# Editing a minibinder against a betaproteobacterial transmembrane protein

The starting design is a 66-residue, three-helix minibinder that sits against a transmembrane protein from Betaproteobacteria, mainly through its second helix, its third helix and the loop between them.

Target sequence: MKSNVSYLGAWLAAAGLAFALAFAAPNDSSVMGRLPAFMAQTLLRQPVTVPEGLPSDRTLALITFKRGQRADVESWIQGMNLRNDPSITWMRMPVLNDPGTLTGRSAVEDRLLQHYTADSERAKMVPVFTDRASFVRSAGLASTDQVYAVVVNRQGEVLARVEGQFDADKAQTLRETLRSQSF

Starting binder sequence: SDEEEENRRRRERFMAGFRRRAPDYRRRAERKGMTEAELFRYVRRLLGDDRYTVREIFIILDARLA

Computed backbone of the complex, before any changes:
């Protein structure tokens, strides 16, 4: 048997199987994308090592790229009642290009602290300083023009992804994925 | 669109401040071994990210070129 003749072929076969398994449920698995690895912190300065240090193996991340997307994020938080549902682990992830200086990161964090004054809000706010283009590609996002709500595990796999503002059918998909057990 | 117009005004505000600072920024970039092309690429990357305010971009530039 030619064990290494088709390293690419074996990889393609595994990807094909993952795609086929995605048809078994309304939410997709690892073929949808993967969050990159990075170090972040909440606005309370609590470290968050993504993805292995995520607070739950099914975490809802509300991802934004533009300041004008705040209302869409809020629509998800309110529509899913996230502030009052302790069964759902969630966070907000505003994504910025890394400024390359600690002073720049601190300036952004200070502005966010002025806007989010309650500790309960600060604990859920995880600013991400990274290469935005790479983040978008890795996580399987189409653009920076939308808010994304994704369910991600501690391997960084995107298990479900919806975009835009709150929608009851999209929210049902997220809830089903959050409740599902990993194999 | 309103978003496109707001981005245009933001770029104009930044460029007005940048023009005033440009001779100093070029000198400081040169001291740090940063080419003019590298400086403009860095600025464009920050300015293209609308999560940064104009004020924050100048804070970042001052820190980077300190």
């Amino acid at each position: 048997m030619k064990s290494n003749v088709s390293y690419l072929g074996a990889w393609l076969a595994a990807a094909g199987l993952a795609f086929a398994l995605a048809f078994a449920a309304p939410n997709d698995s690892s073929v949808m994308g993967r969050l990159p690895a990075f170090m972040a912190q909440t606005l309370l300065r609590q470290p968050v090592t993504v993805p292995e240090g995520l607070p739950s193996d099914r975490t809802l991340a509300l991802i934004t790229f533009k300041r004008g997307q705040r209302a869409d994020v809020e629509s998800w938080i309110q529509g899913m009642n996230l502030r009052n549902d302790p069964s759902i682990t969630w966070m907000r992830m505003p994504v910025l290009n890394d400024p390359g200086t600690l002073t720049g990161r601190s300036a952004v964090e200070d502005r966010l602290l002025q806007h989010y004054t309650a500790d309960s809000e600060r604990a859920k706010m995880v600013p991400v300083f990274t290469d935005r283009a790479s983040f978008v590609r890795s996580a399987g996002l189409a653009s920076t023009d939308q808010v994304y709500a994704v369910v991600v595990n501690r391997q960084g796999e995107v298990l479900a992804r919806v975009e835009g503002q709150f929608d009851a059918d999209k929210a049902q998909t997220l809830r089903e994925t959050l409740r599902s057990q990993s194999f | 669109s309103d978003e496109e117009e707001e981005n245009r005004r933001r770029r104009e505000r930044f460029m007005a401040g940048f023009r005033r600072r440009a001779p100093d920024y070029r000198r400081r970039a040169e001291r740090k071994g940063m080419t003019e092309a590298e400086l403009f690429r860095y600025v464009r990357r920050l300015l293209g990210d609308d999560r940064y305010t104009v004020r924050e971009i100048f804070i970042i530039l001052d820190a980077r070129l300190a």

The binder's second helix lies along the target loop from Asn97 to Pro99. Its connecting loop, Asp49 to Thr53, reaches target Leu96 and the basic residues Lys66, Arg67, Arg111 and Arg132. Its third helix follows the target from Thr101 to Arg111.

All structures and binding outcomes here are predicted, not measured. Each round edits the baseline, the best design so far.

## Round 1: Arg45 to Tyr

Binder Arg45, in the second helix, rests against target Asn97 and hydrogen-bonds to the backbone of Asp98. With tyrosine in its place, predicted binding is weaker, and the edit is dropped.

Tyrosine keeps both contacts and adds a backbone hydrogen bond to target Asn97, while binder Arg51 loses touch with target Phe65. These mixed changes do not clearly explain the result.

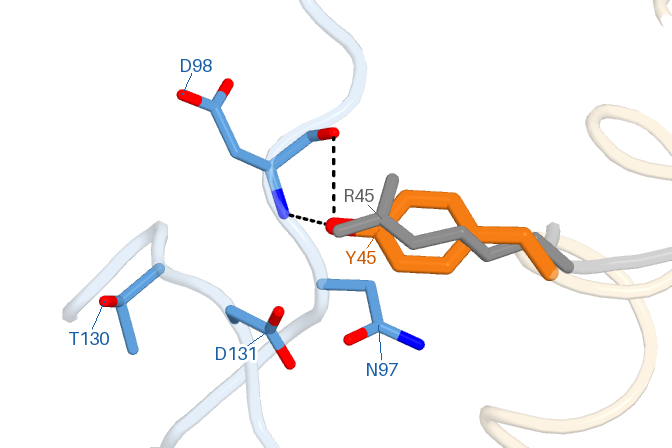
Arg45 (gray) to Tyr (orange), with target Asn97, Asp98, Thr130 and Asp131 in blue. The close-ups each come from a single predicted structure, whose polar contacts are dashed; the description keeps to bonds found in a majority of the models.

## Round 2: Arg64 to Val

Near the end of the third helix, binder Arg64 leans on target Thr101. Valine makes the modelled interaction much weaker, so arginine stays.

The variant cannot be placed reliably on the target. Valine's short reach and poor fit to helices are possible causes.

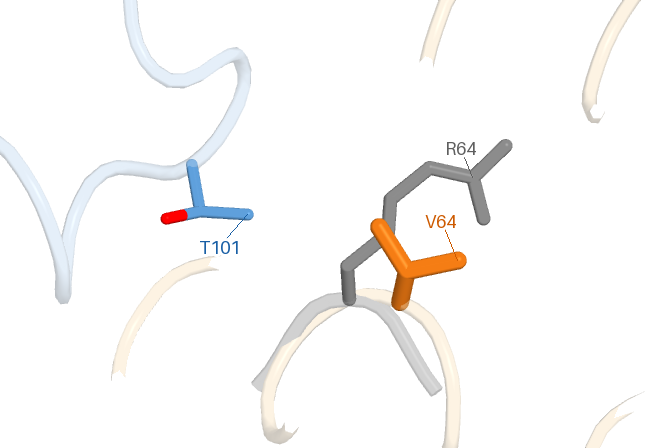
Arg64 to Val beside target Thr101, with the variant overlaid on the baseline pose.

## Round 3: Glu3 to Asp, Thr53 to Asp and Ile60 to Leu

In the binder's first helix, Glu3 forms a salt bridge with target Lys66. Loop residue Thr53 touches target Arg111, and Ile60, in the third helix, covers target Pro99 and Gly104. Together the edits leave predicted binding far weaker, and none is kept.

No dependable pose emerges, and the loss cannot be assigned to any one edit.

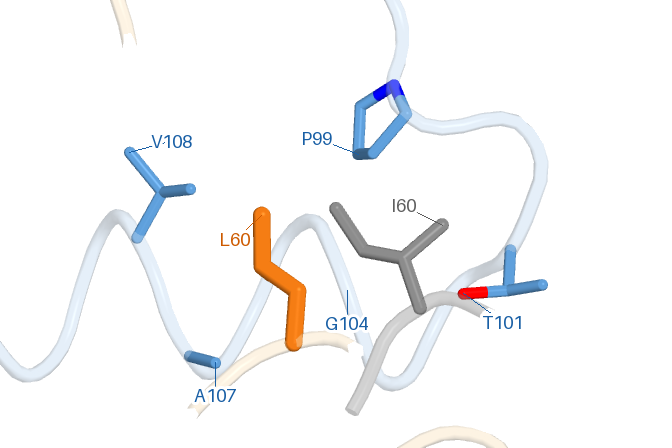
Ile60 to Leu, with target Pro99, Thr101, Gly104, Ala107 and Val108.

## Round 4: Tyr42 to Asp and Asp50 to Asn

Binder Tyr42, in the second helix, hydrogen-bonds to the backbone of target Pro99. In the loop, Asp50 lies against target Lys66 and bonds through its backbone to Arg67. The modelled interaction gets much weaker, and the baseline stands.

The binder shifts. Asn50 still contacts the same target residues, but Asp42 finds no stable partner. Losing either the ring or the negative charge beside two basic residues could be responsible.

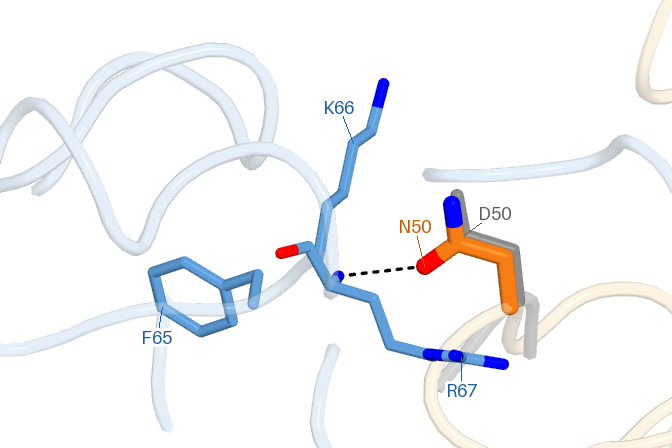
Asp50 to Asn near target Phe65, Lys66 and Arg67, with the old binder overlaid on the new pose.

## Round 5: Tyr42 to Phe

This edit removes only the hydroxyl that links binder Tyr42 to the backbone of target Pro99. Predicted binding is much weaker, and tyrosine is retained.

Phenylalanine only grazes Pro99, and binder Arg64 leaves target Thr101. In this baseline, the ring apparently makes too little contact to compensate for the missing hydrogen bond.

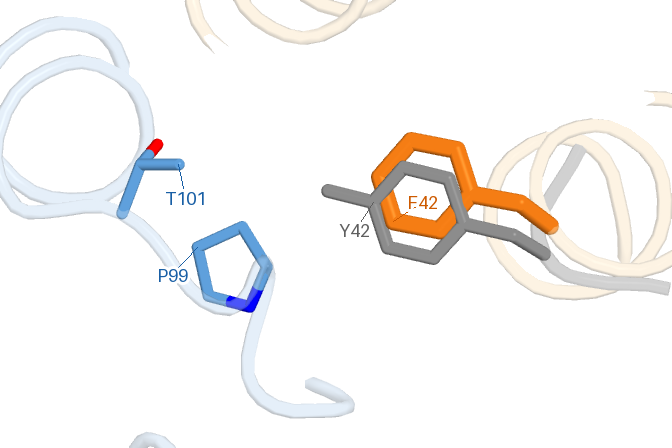
Tyr42 to Phe, with target Pro99 and Thr101.

## Round 6: Asp50 to Ile, Arg51 to Ala and Ile59 to Phe

Binder Asp50 contacts target Lys66 and Arg67. Its loop neighbor Arg51 lies against target Phe65, Lys66, Pro94 and Leu96, with hydrogen bonds to Thr64, Lys66 and Arg111. In the third helix, Ile59 meets target Ala107. The combination gives a far weaker modelled interaction and is discarded.

There is no trustworthy pose to inspect. Lost charge, lost packing and crowding by the new ring are all plausible.

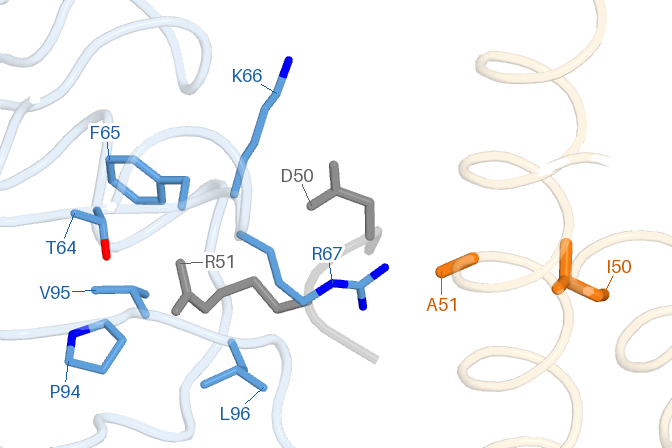
Arg51 to Ala and Asp50 to Ile, overlaid on the baseline pose near target Thr64 to Arg67 and Pro94 to Leu96.

## Round 7: Glu56 to Asp

From the third helix, binder Glu56 presses against target Val108 and Arg111 and forms a salt bridge with the latter. Shortening it by one carbon makes predicted binding stronger, and Asp56 enters the baseline.

The salt bridge survives without the packing. Binder Asp50 gains a hydrogen bond to the backbone of target Arg67, while binder Thr53 and Arg64 lose contacts. The loop may settle better here, though the contacts give no clear explanation.

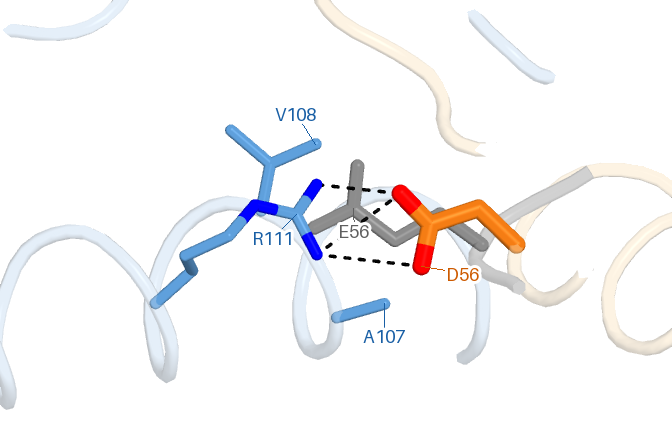
Glu56 to Asp, with target Ala107, Val108 and Arg111.

## Round 8: Tyr52 to His

In the binder loop, Tyr52 nestles among target Leu96, Pro99 and Val108 and hydrogen-bonds to the backbone of Asn97. With histidine the modelled interaction gets much weaker, so tyrosine remains.

Histidine preserves the hydrogen bond and the Pro99 contact but loses Leu96 and Val108, and the pose moves. The smaller, more polar ring probably fills this hydrophobic patch poorly.

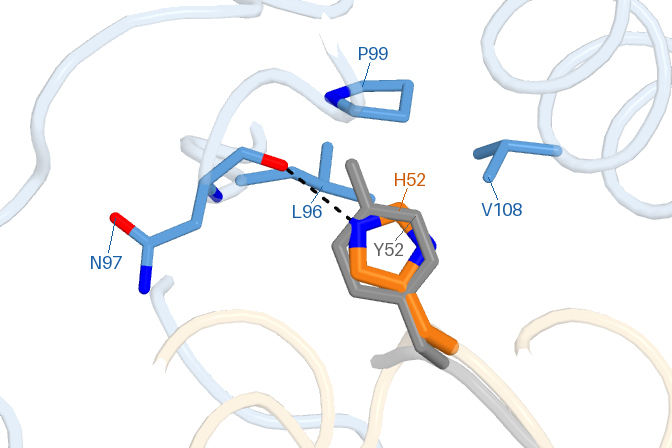
Tyr52 to His among target Leu96, Asn97, Pro99 and Val108, with the old binder overlaid on the new pose.

## Round 9: Asp49 to Leu and Asp56 to Trp

Binder Asp49 touches target Leu96, bonds to the backbone of Asn97 and forms a salt bridge with Arg132. Binder Asp56 pairs with target Arg111. Predicted binding is far weaker after these edits, and both are rejected.

The variant's position is uncertain. Neither replacement can form a salt bridge, so leaving the target arginines unpaired is a likely cost, though bulk may also matter.

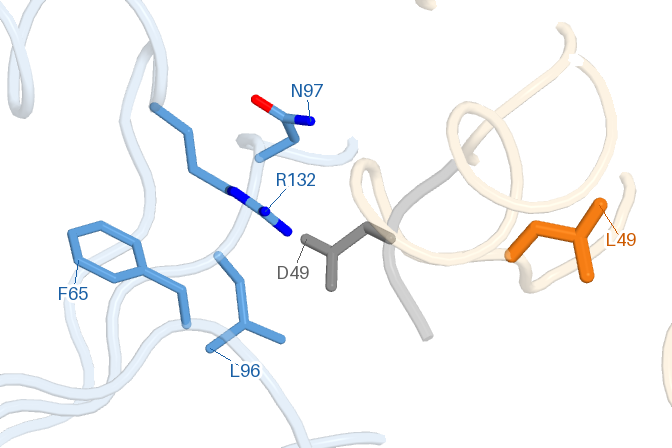
Asp49 to Leu, overlaid on the baseline pose near target Phe65, Leu96, Asn97 and Arg132.

## Round 10: Arg51 to Ala and Ile60 to Thr

Binder Arg51 now contacts target Thr64 through Arg67, Leu96 and Arg111, while binder Ile60 covers target Pro99 and Gly104. The modelled interaction becomes much weaker, leaving the baseline unchanged.

Ala51 retains only the Leu96 contact and its backbone bond to Arg111, and Thr60 merely brushes the target. The space vacated by arginine may be the problem, but the edits are not tested separately.

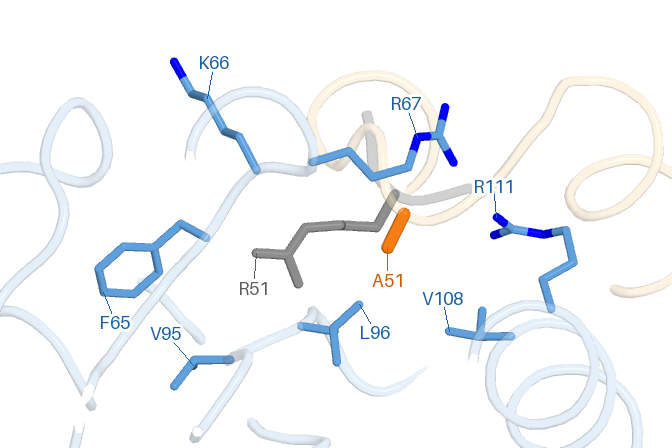
Arg51 to Ala, with target Phe65, Lys66, Arg67, Leu96 and Arg111 among the residues drawn.

## Round 11: Tyr42 to His, Arg45 to Leu and Leu46 to Tyr

Along the binder's second helix, Tyr42 bonds to target Pro99, Arg45 bonds to target Asn97 and Asp98, and Leu46 rests on Pro99. Changing all three makes predicted binding much weaker, and nothing carries forward.

Tyr46 takes over the bond to Pro99, but His42 makes no lasting contact, and Leu45 stays on Asn97 while losing Asp98. The relocated tyrosine seemingly cannot offset the lost polar contacts.

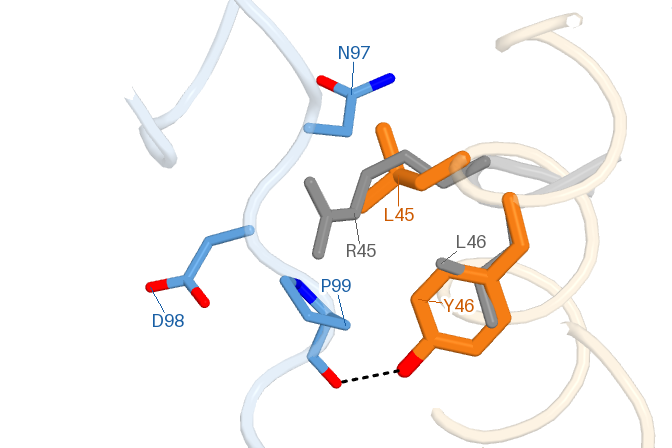
Arg45 to Leu and Leu46 to Tyr beside target Asn97, Asp98 and Pro99, with the old binder overlaid on the new pose.

## Round 12: Arg19 to Ala, Arg51 to Met and Ile60 to Ala

Binder Arg19, in the first helix, has no consistent target contact. Arg51 spans target Thr64 through Arg67 and Leu96, and Ile60 sits on target Pro99 and Gly104. The modelled interaction gets stronger, and all three edits join the baseline.

Met51 fits against target Phe65, Lys66, Arg67, Pro94 and Leu96 and keeps the backbone bond to Arg111. Ala19 meets target Leu12, while Ala60 hardly reaches the target. Methionine plausibly fills the site without bringing positive charge to a basic surface, although no single edit can be credited.

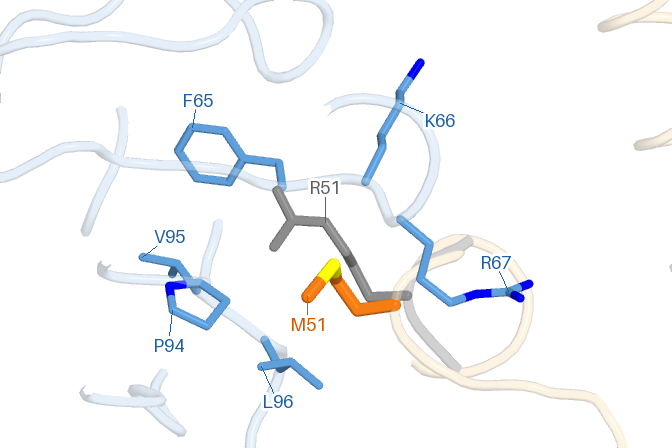
Arg51 to Met near target Phe65 to Arg67 and Pro94 to Leu96, with the old binder overlaid on the new pose.

## Round 13: Phe40 to Asn and Asp56 to Glu

In this baseline, Phe40 of the binder's second helix contacts a hydrophobic target stretch comprising Trp11, Ala14, Ala15, Ala18 and Phe19. Binder Asp56 pairs with target Arg111. Predicted binding is stronger, and both edits are adopted.

Asn40 has no regular target partner, and binder Phe14 and Met15 also lose contacts with that stretch, suggesting that it is dispensable. Glu56 keeps the salt bridge and adds packing against target Ala107, Val108 and Arg111. Since aspartate is favored in round 7, the gain may come from Asn40 or from the changed surroundings of position 56.

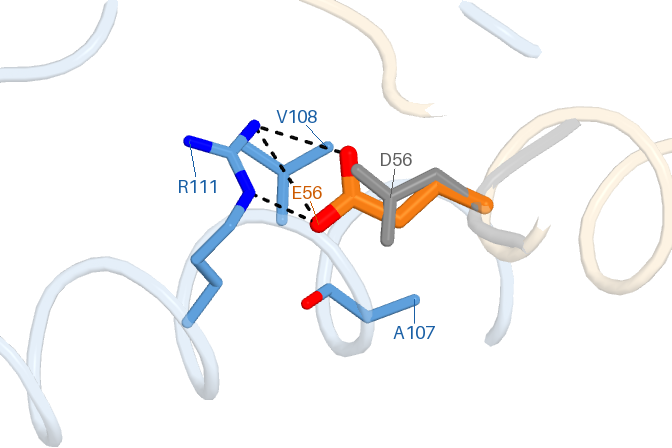
Asp56 to Glu, with target Ala107, Val108 and Arg111.

## Round 14: Tyr42 to Phe

Binder Tyr42 now lies against target Pro99 as well as bonding to its backbone. Removing the hydroxyl leaves predicted binding about the same, and the baseline keeps tyrosine.

Phenylalanine stays against Pro99, which it only grazes in round 5. Better ring packing may make the hydrogen bond less important.

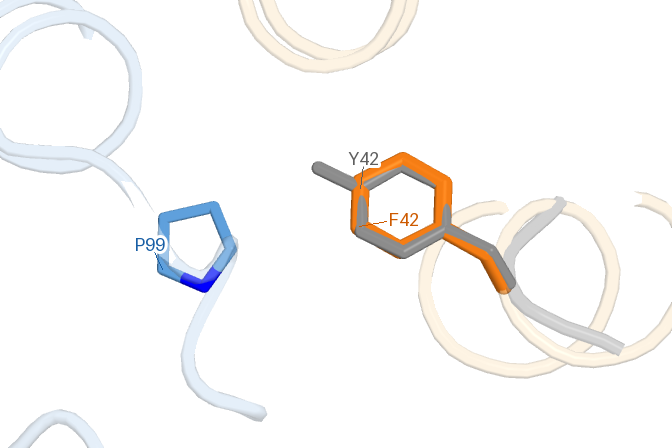
Tyr42 to Phe beside target Pro99.

## Round 15: Thr53 to Asn, Ala63 to Val and Arg64 to Glu

Binder Thr53 touches target Arg67 and Arg111. In the third helix, Ala63 meets target Thr101 and Thr103, and Arg64 skims target Pro99 and Thr101. The modelled interaction gets far weaker, and the edits are set aside.

No reliable pose is available. Crowding by valine, or repulsion between glutamate and target Asp98, is conceivable, but the cause remains unresolved.

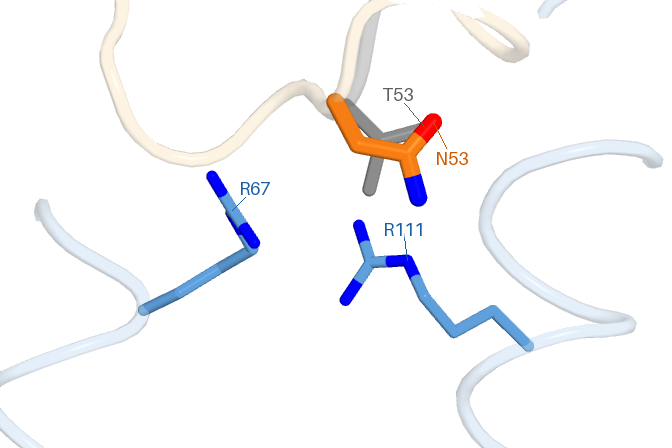
Thr53 to Asn, overlaid on the baseline pose near target Arg67 and Arg111.

## The final design and what the target wants

The best design comes from round 13 and carries Arg19 to Ala, Phe40 to Asn, Arg51 to Met and Ile60 to Ala, with position 56 back at glutamate. Its interface is confidently modelled, and its predicted binding is much stronger than the starting design's.

Final binder sequence: SDEEEENRRRRERFMAGFARRAPDYRRRAERKGMTEAELNRYVRRLLGDDMYTVREIFIALDARLA

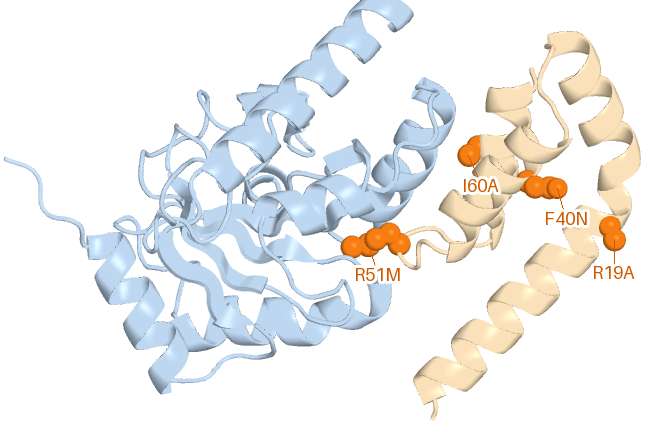
The final complex, with the target pale blue, the binder pale orange and side chains that differ from the start as orange spheres.

The predictions favor an interface centered on the binder loop. Position 51 suits a long, uncharged side chain such as methionine against target Phe65, Pro94 and Leu96. Position 52 suits tyrosine, which spans target Leu96, Pro99 and Val108. Around this center, acids at binder positions 49 and 56 pair with target Arg132 and Arg111, with either aspartate or glutamate serving at 56. Binder Glu3 and Asp50 sit by target Lys66.

Along the target loop from Asn97 to Pro99, the predictions favor arginine at binder position 45 and an aromatic ring at 42, where tyrosine is more dependable than phenylalanine. They disfavor histidine at 52, tyrosine at 45 and valine at 64, as well as combinations that cut position 51 down to alanine or replace the acids at 49 and 56 with hydrophobic residues.